Tuning a minibinder against a CarD-like domain

Target, a CarD-like/TRCF RNAP-interacting domain-containing protein from Propionibacteriaceae: MSIERRRERKSVQFTIGQTVIHPHHGPATVRGFASRILKGRVIDYVDLEVLATAMSVSVPLASLADVGIRKVACPAQIAELTAVLCADSPPAENQWSRRVKGQRIEIATGDPLRIAAVVRDLIRRREERGLSMAEKEMLTEGAQPLVAEVALSVDTTEEDALAVLEALVTERSNEALRRRGLLARA

Starting minibinder, 68 residues: MRLLFILRYKGNTVEVYLKDGKLRAIVVEEDDSDDAEDAFKQIAKYLKYKYVATIYDKNGKPKYTYKQ

The predicted pose of the binder on its target:
């Protein structure tokens, strides 16, 4: 005799084999679920394997939001991302130390749209003036997880996704996606 | 103290807890602490929490203290 499931949580439900996004390490695969007794409590957690490294992360279900685990971007979210990448940059902070500090704060949020805006601005600055070592590191740290997620969402290689991302930023239009046949149809 | 996540990397296990708004980390079965330390720092770097983390060896003695 089965009882209907009544677990109506606000958190996202994951299935084994699903790819999820760590906000800073990029895609991870759900490997399983387990329980652990810790100080007399049963803690239910999900086991994740980060695709880019040999790192495993076990996250209690109650901590998923604090860690920032989410689903791979859907087509509507990719459209939002491309809109940010194509958009004009706001006026740059003239003082480099304040600019870099603000960019670090945006990247640290884990919000893909805020990170994309920083990546966009850094790519444009690279093309116009060049980047400091700190700025090069920020660009790498911000771009890598975005590229990995875009490649998964539109089913292409990371090399191709990077080329598309850079083209969106420099051409300021989604024509790069059209040329490569990567615009989502539905 | 609340368990935030458990990290496994290159044979090391790091349990990370949130206590009083700060991260605390416990290393278990440490064979290469530099790999576990590096992985912990990469994850902790982007979390919204300030941290004072103590890495303990398998005998329960403090090995490292990290701050942000």

The binder's first strand paired with the target's backbone at Ser56 and Ser58, while its helix lay against target His24 and His25. Target Met55 and Val57 offered a nonpolar surface, and target Arg36, Asp66 and Glu141 formed salt bridges around it. All structures and binding changes here were predicted by a model, not measured.

1. I43F replaced an isoleucine in the binder's helix that rested on target His25. The result was a predicted gain, and the mutation was kept. Phe43 reached target His22, His25, Met55, Val57 and Val67, with a backbone hydrogen bond to His25. The broad ring probably covered this patch of histidines and nonpolar side chains more fully.

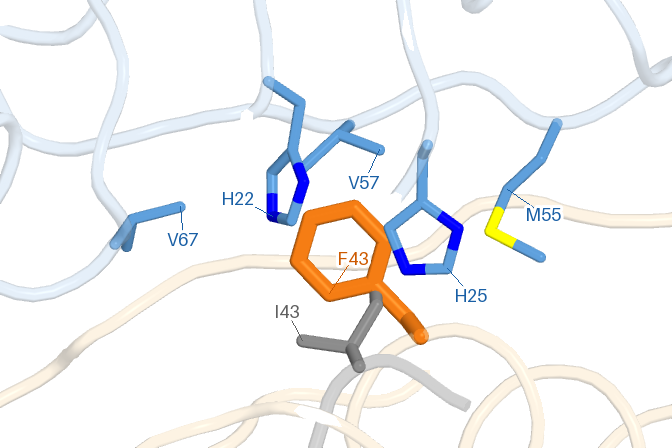
I43F with target His22, His25, Met55, Val57 and Val67, showing the old side chain in gray, the new in orange and the target's residues in blue. Here and below, any dashes link polar atoms that lie close in one sampled model; only those that persist from model to model count as bonds in the text.

2. Y46L changed a helix tyrosine that touched target His24, Ile107 and Glu141 and hydrogen-bonded to the glutamate. It was computed to be unfavorable and was dropped. Leu46 met only target His25, and binder Lys45 lost its salt bridge to Glu141. Leucine may have lacked the reach and flat face of an aromatic ring.

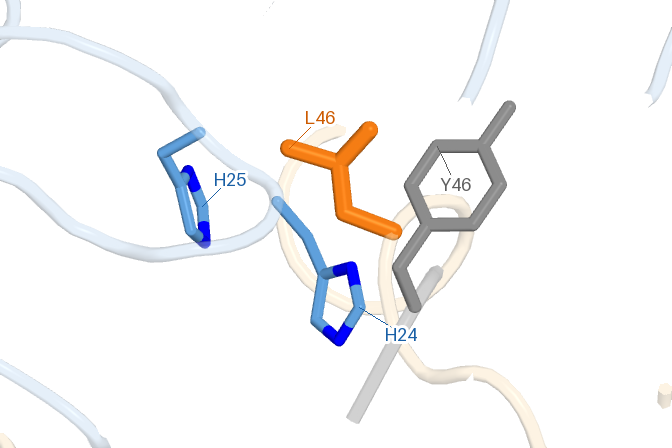
Y46L beside target His24 and His25, with the old binder laid onto the new pose.

3. F43H put a histidine where the binder's phenylalanine spanned target His22, His25, Met55, Val57 and Val67. A predicted loss followed, so Phe43 stayed. His43 held no stable contact with the target, suggesting that a smaller, polar ring was poorly suited to this partly greasy surface.

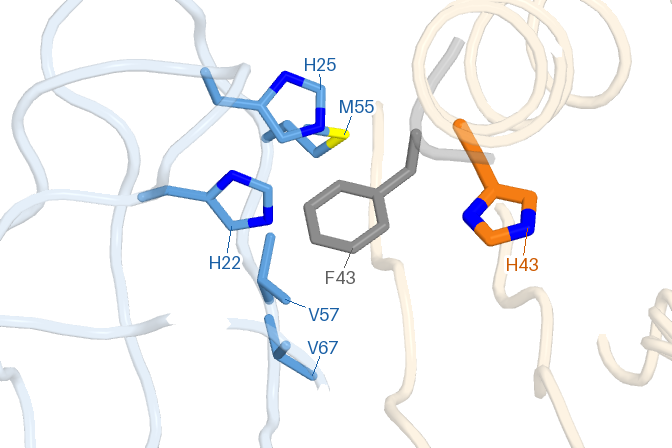
F43H with target His22, His25, Met55, Val57 and Val67.

4. L4H altered a first-strand leucine that only grazed target Val59, Pro60, Ser63, Asp66 and Val67. The variant was computed to be unfavorable and was set aside. His4 brushed target Ser58 and Pro60, while neighboring binder Leu3 lost its hold on Pro60 and Ser63. A polar residue here may have unsettled this end of the strand.

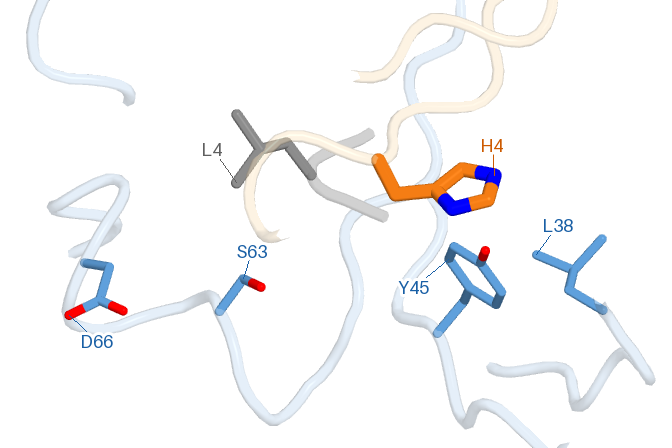
L4H near target Leu38, Tyr45, Ser63 and Asp66.

5. F43Y added a hydroxyl to the binder ring covering target His22, His25, Met55, Val57 and Val67. This brought a predicted loss and was not kept. Of those partners, Tyr43 retained only His25. The likely difficulty was fitting and desolvating a hydroxyl against the nonpolar part of the patch.

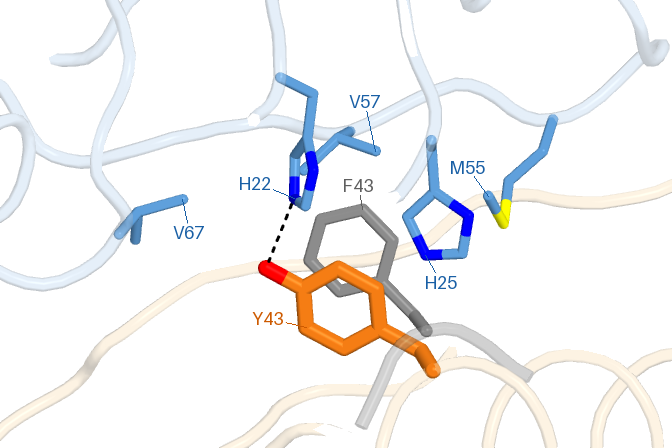
F43Y with target His22, His25, Met55, Val57 and Val67.

6. L7Q replaced a first-strand leucine lying against target Val57. It was computed to be unfavorable, leaving Leu7 in place. Gln7 leaned on target Met55 instead, and binder Gln42 and Phe43 lost their backbone hydrogen bonds to target His25. An amide was probably a poorer match than leucine for these hydrophobic neighbors.

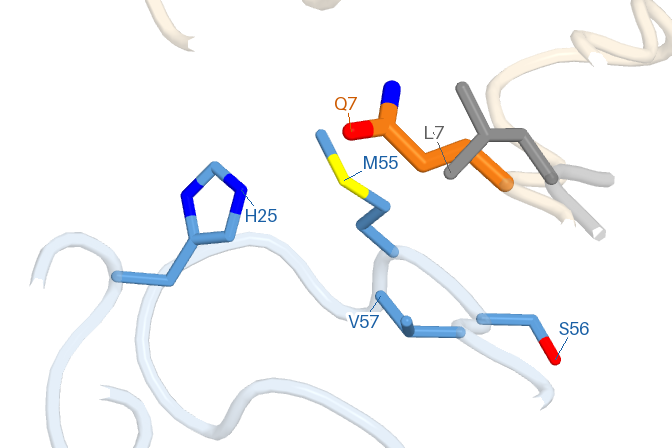
L7Q near target His25, Met55, Ser56 and Val57.

7. L4M returned to the binder leucine that skimmed target Val59, Pro60, Ser63, Asp66 and Val67. A predicted gain made I43F+L4M the best design so far. Met4 touched the same residues just as lightly. Elsewhere, binder Tyr49 traded a hydrogen bond to target Asp66 for contact with target Arg104. These contacts did not clearly explain the gain.

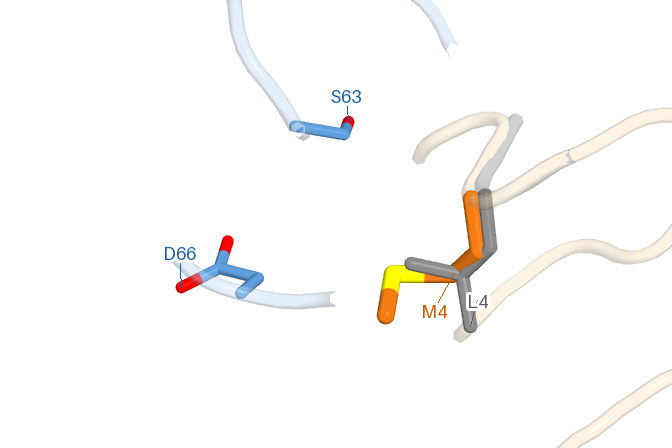
L4M beside target Ser63 and Asp66.

8. F43Y was tried with Met4 present, where binder Phe43 contacted target His22, His25, Met55 and Val57. The mutation was again computed to be unfavorable and was discarded. Tyr43 hydrogen-bonded to His22 and sat against His25 and Met55, but no longer reached Val57. The new bond apparently did not repay the cost of accommodating the hydroxyl.

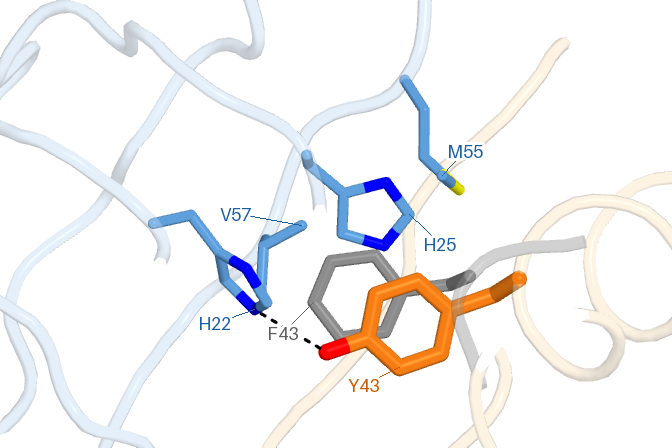
F43Y with target His22, His25, Met55 and Val57.

9. K50Y exchanged a helix lysine that rested on target Ala108. It gave a predicted gain and was carried forward. Tyr50 only brushed target His22 and Val67, but other contacts rearranged. Binder Leu7 reached target Met55, binder Tyr46 reached target Val57, and binder Lys48 formed a salt bridge with target Glu141, while binder Phe43 left target His25. The benefit may have come from reseating the helix more than from the new ring's own contacts.

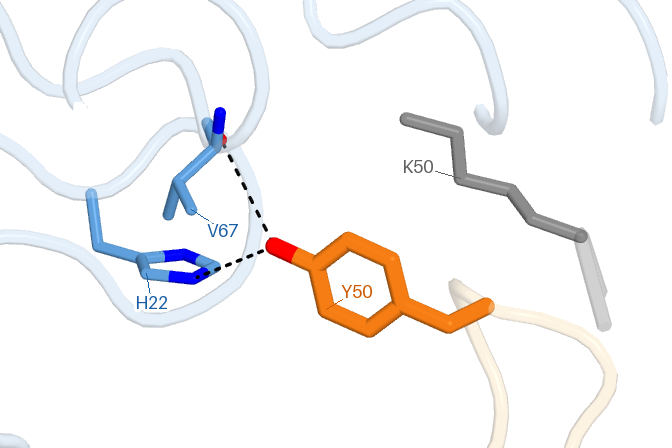
K50Y beside target His22 and Val67, with the old binder laid onto the new pose.

10. M4L restored leucine where the binder's methionine lightly touched target Val59, Pro60, Ser63, Asp66 and Val67. Predicted binding was essentially unchanged, and Met4 stayed. Leu4 now settled against Val67. With Tyr50 present, either nonpolar side chain seemed adequate, so methionine's earlier advantage probably depended on its surroundings.

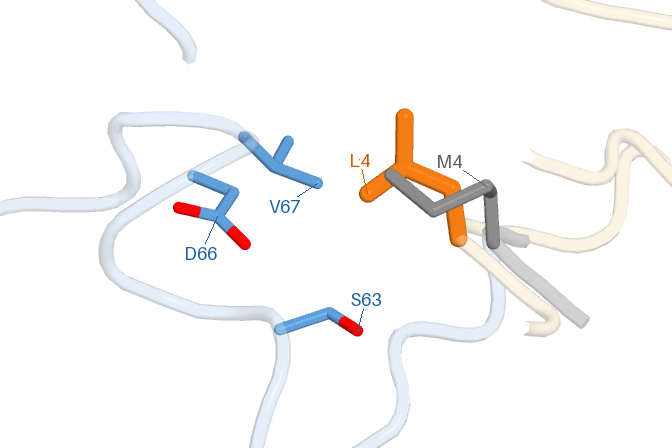
M4L near target Ser63, Asp66 and Val67.

11. Y17N shortened a residue in the binder's second strand that made only glancing contact with target Arg36 and Leu38. The predicted loss was large, and Tyr17 was retained. Asn17 had no lasting target contact, binder Arg8 came close to the likewise positive target Arg36, and binder Tyr46 let go of target His22. Tyrosine favors strands more than asparagine does, so it may have been supporting the sheet that presented the binding residues.

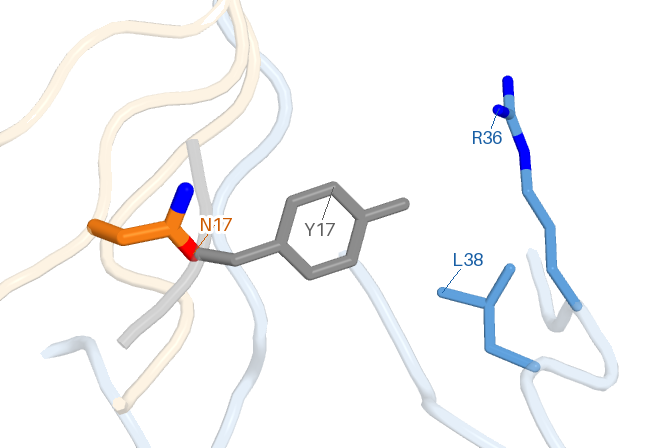
Y17N beside target Arg36 and Leu38.

12. Y9R swapped a first-strand tyrosine that lay on target Ala54 and Met55. This was computed to be strongly unfavorable and was dropped. The model could not place the variant reliably, so its contacts were unknown. Plausibly, a flexible, charged side chain could not stand in for a ring on that nonpolar surface.

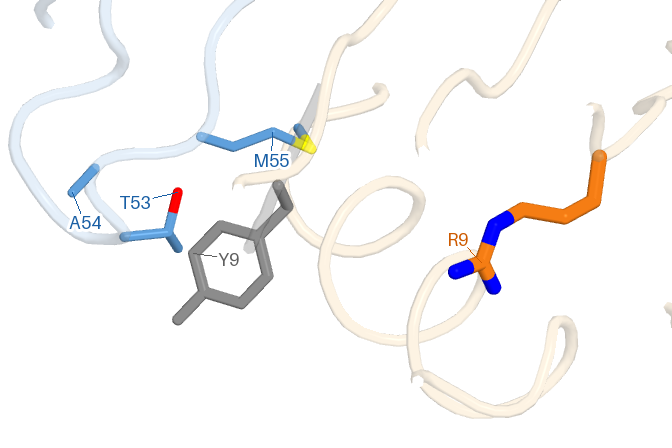
Y9R near target Thr53, Ala54 and Met55, with the variant laid onto the earlier design's pose.

13. E15Y replaced the second-strand glutamate that formed a salt bridge with target Arg36. A large predicted loss left the best design so far unchanged. Tyr15 hydrogen-bonded to Arg36, but the binder shifted, separating its Tyr9 from target Ala54 and its Tyr46 from target His22. The charge pair had probably anchored the sheet in a way that a bulky, neutral residue could not.

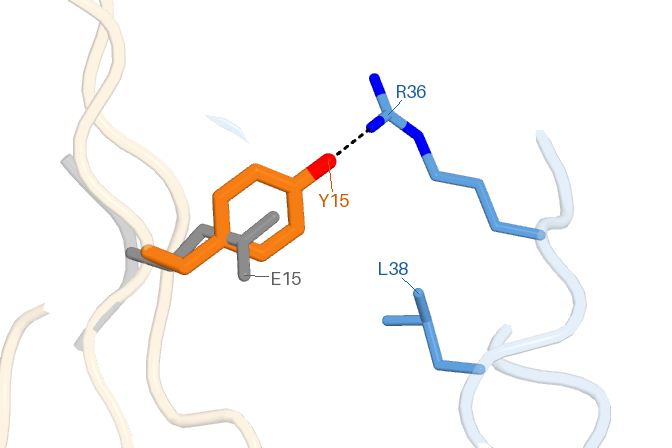
E15Y beside target Arg36 and Leu38.

14. R2K changed the first-strand arginine that hydrogen-bonded to target Ser63 and formed a salt bridge with target Asp66. It was computed to be unfavorable, and Arg2 remained. Lys2 maintained neither interaction despite having the same charge. Arginine's longer reach and forked hydrogen-bonding tip were likely what let it engage both partners.

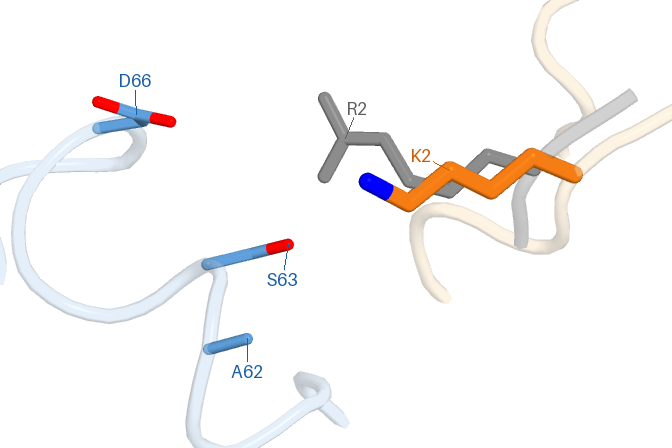
R2K near target Ala62, Ser63 and Asp66.

15. Y46F removed the hydroxyl from a helix tyrosine that by then contacted target His22, His25 and Val57 and hydrogen-bonded to His22. The outcome was a predicted gain, and the mutation was kept. Phe46 held those neighbors, adding target Met55 and a backbone hydrogen bond to His25, while binder Tyr50 settled onto His22. Together with Y46L, this suggested that the ring was the useful part, and that it fitted this pose better without a polar tip.

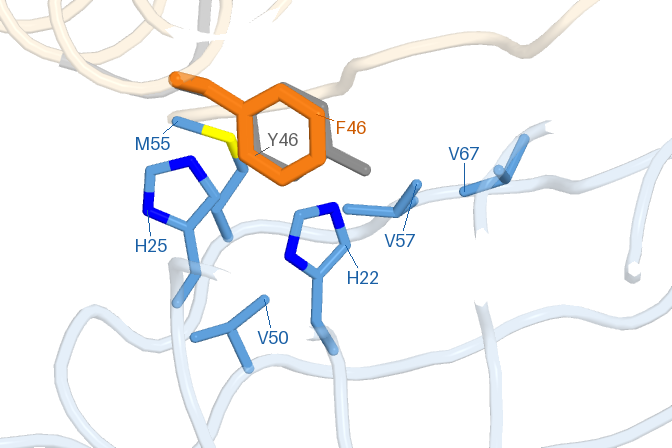
Y46F with target His22, His25, Val50, Met55, Val57 and Val67.

The best design overall was L4M+I43F+Y46F+K50Y, with a confidently modelled interface and a large predicted gain over the start.

Final sequence: MRLMFILRYKGNTVEVYLKDGKLRAIVVEEDDSDDAEDAFKQFAKFLKYYYVATIYDKNGKPKYTYKQ

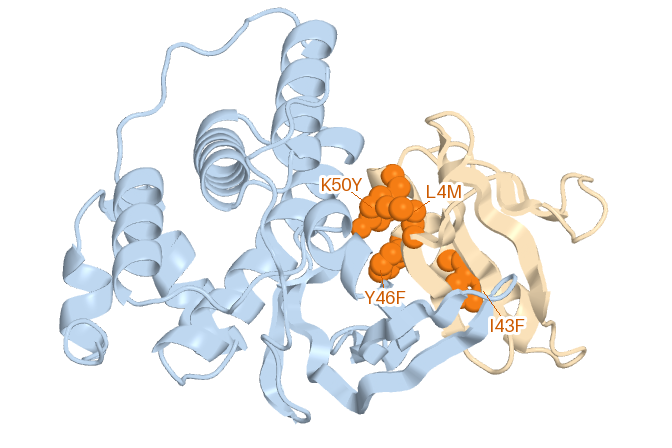
The whole final complex, with the target in pale blue, the binder in pale orange and side chains that differ from the start as orange spheres.

For this target, the predictions favored a binder strand paired through Ile6 and Arg8 to target Ser58 and Ser56, with binder Leu7 and Tyr9 covering target Ala54, Met55 and Val57. On the helix, they favored aromatic residues facing target His22, His25 and the adjoining nonpolar surface: phenylalanine at 43 and 46, and tyrosine at 50. In the final model, Phe46 covered much of that patch, Phe43 rested on Met55, and Tyr50 hydrogen-bonded to His22.

Around this core, the preferred charged residues were binder Arg2 opposite target Asp66 and binder Glu15 opposite target Arg36. Binder Lys48 and Tyr49 also engaged target Glu141, though neither was varied. Binder position 4 accepted methionine or leucine, and Tyr17 was worth keeping despite its slight contact. The predictions argued against polar replacements at binder positions 4, 7 and 43, against losing the rings at 9, 17 and 46, and against disturbing the salt bridges at 2 and 15, even by exchanging arginine for lysine.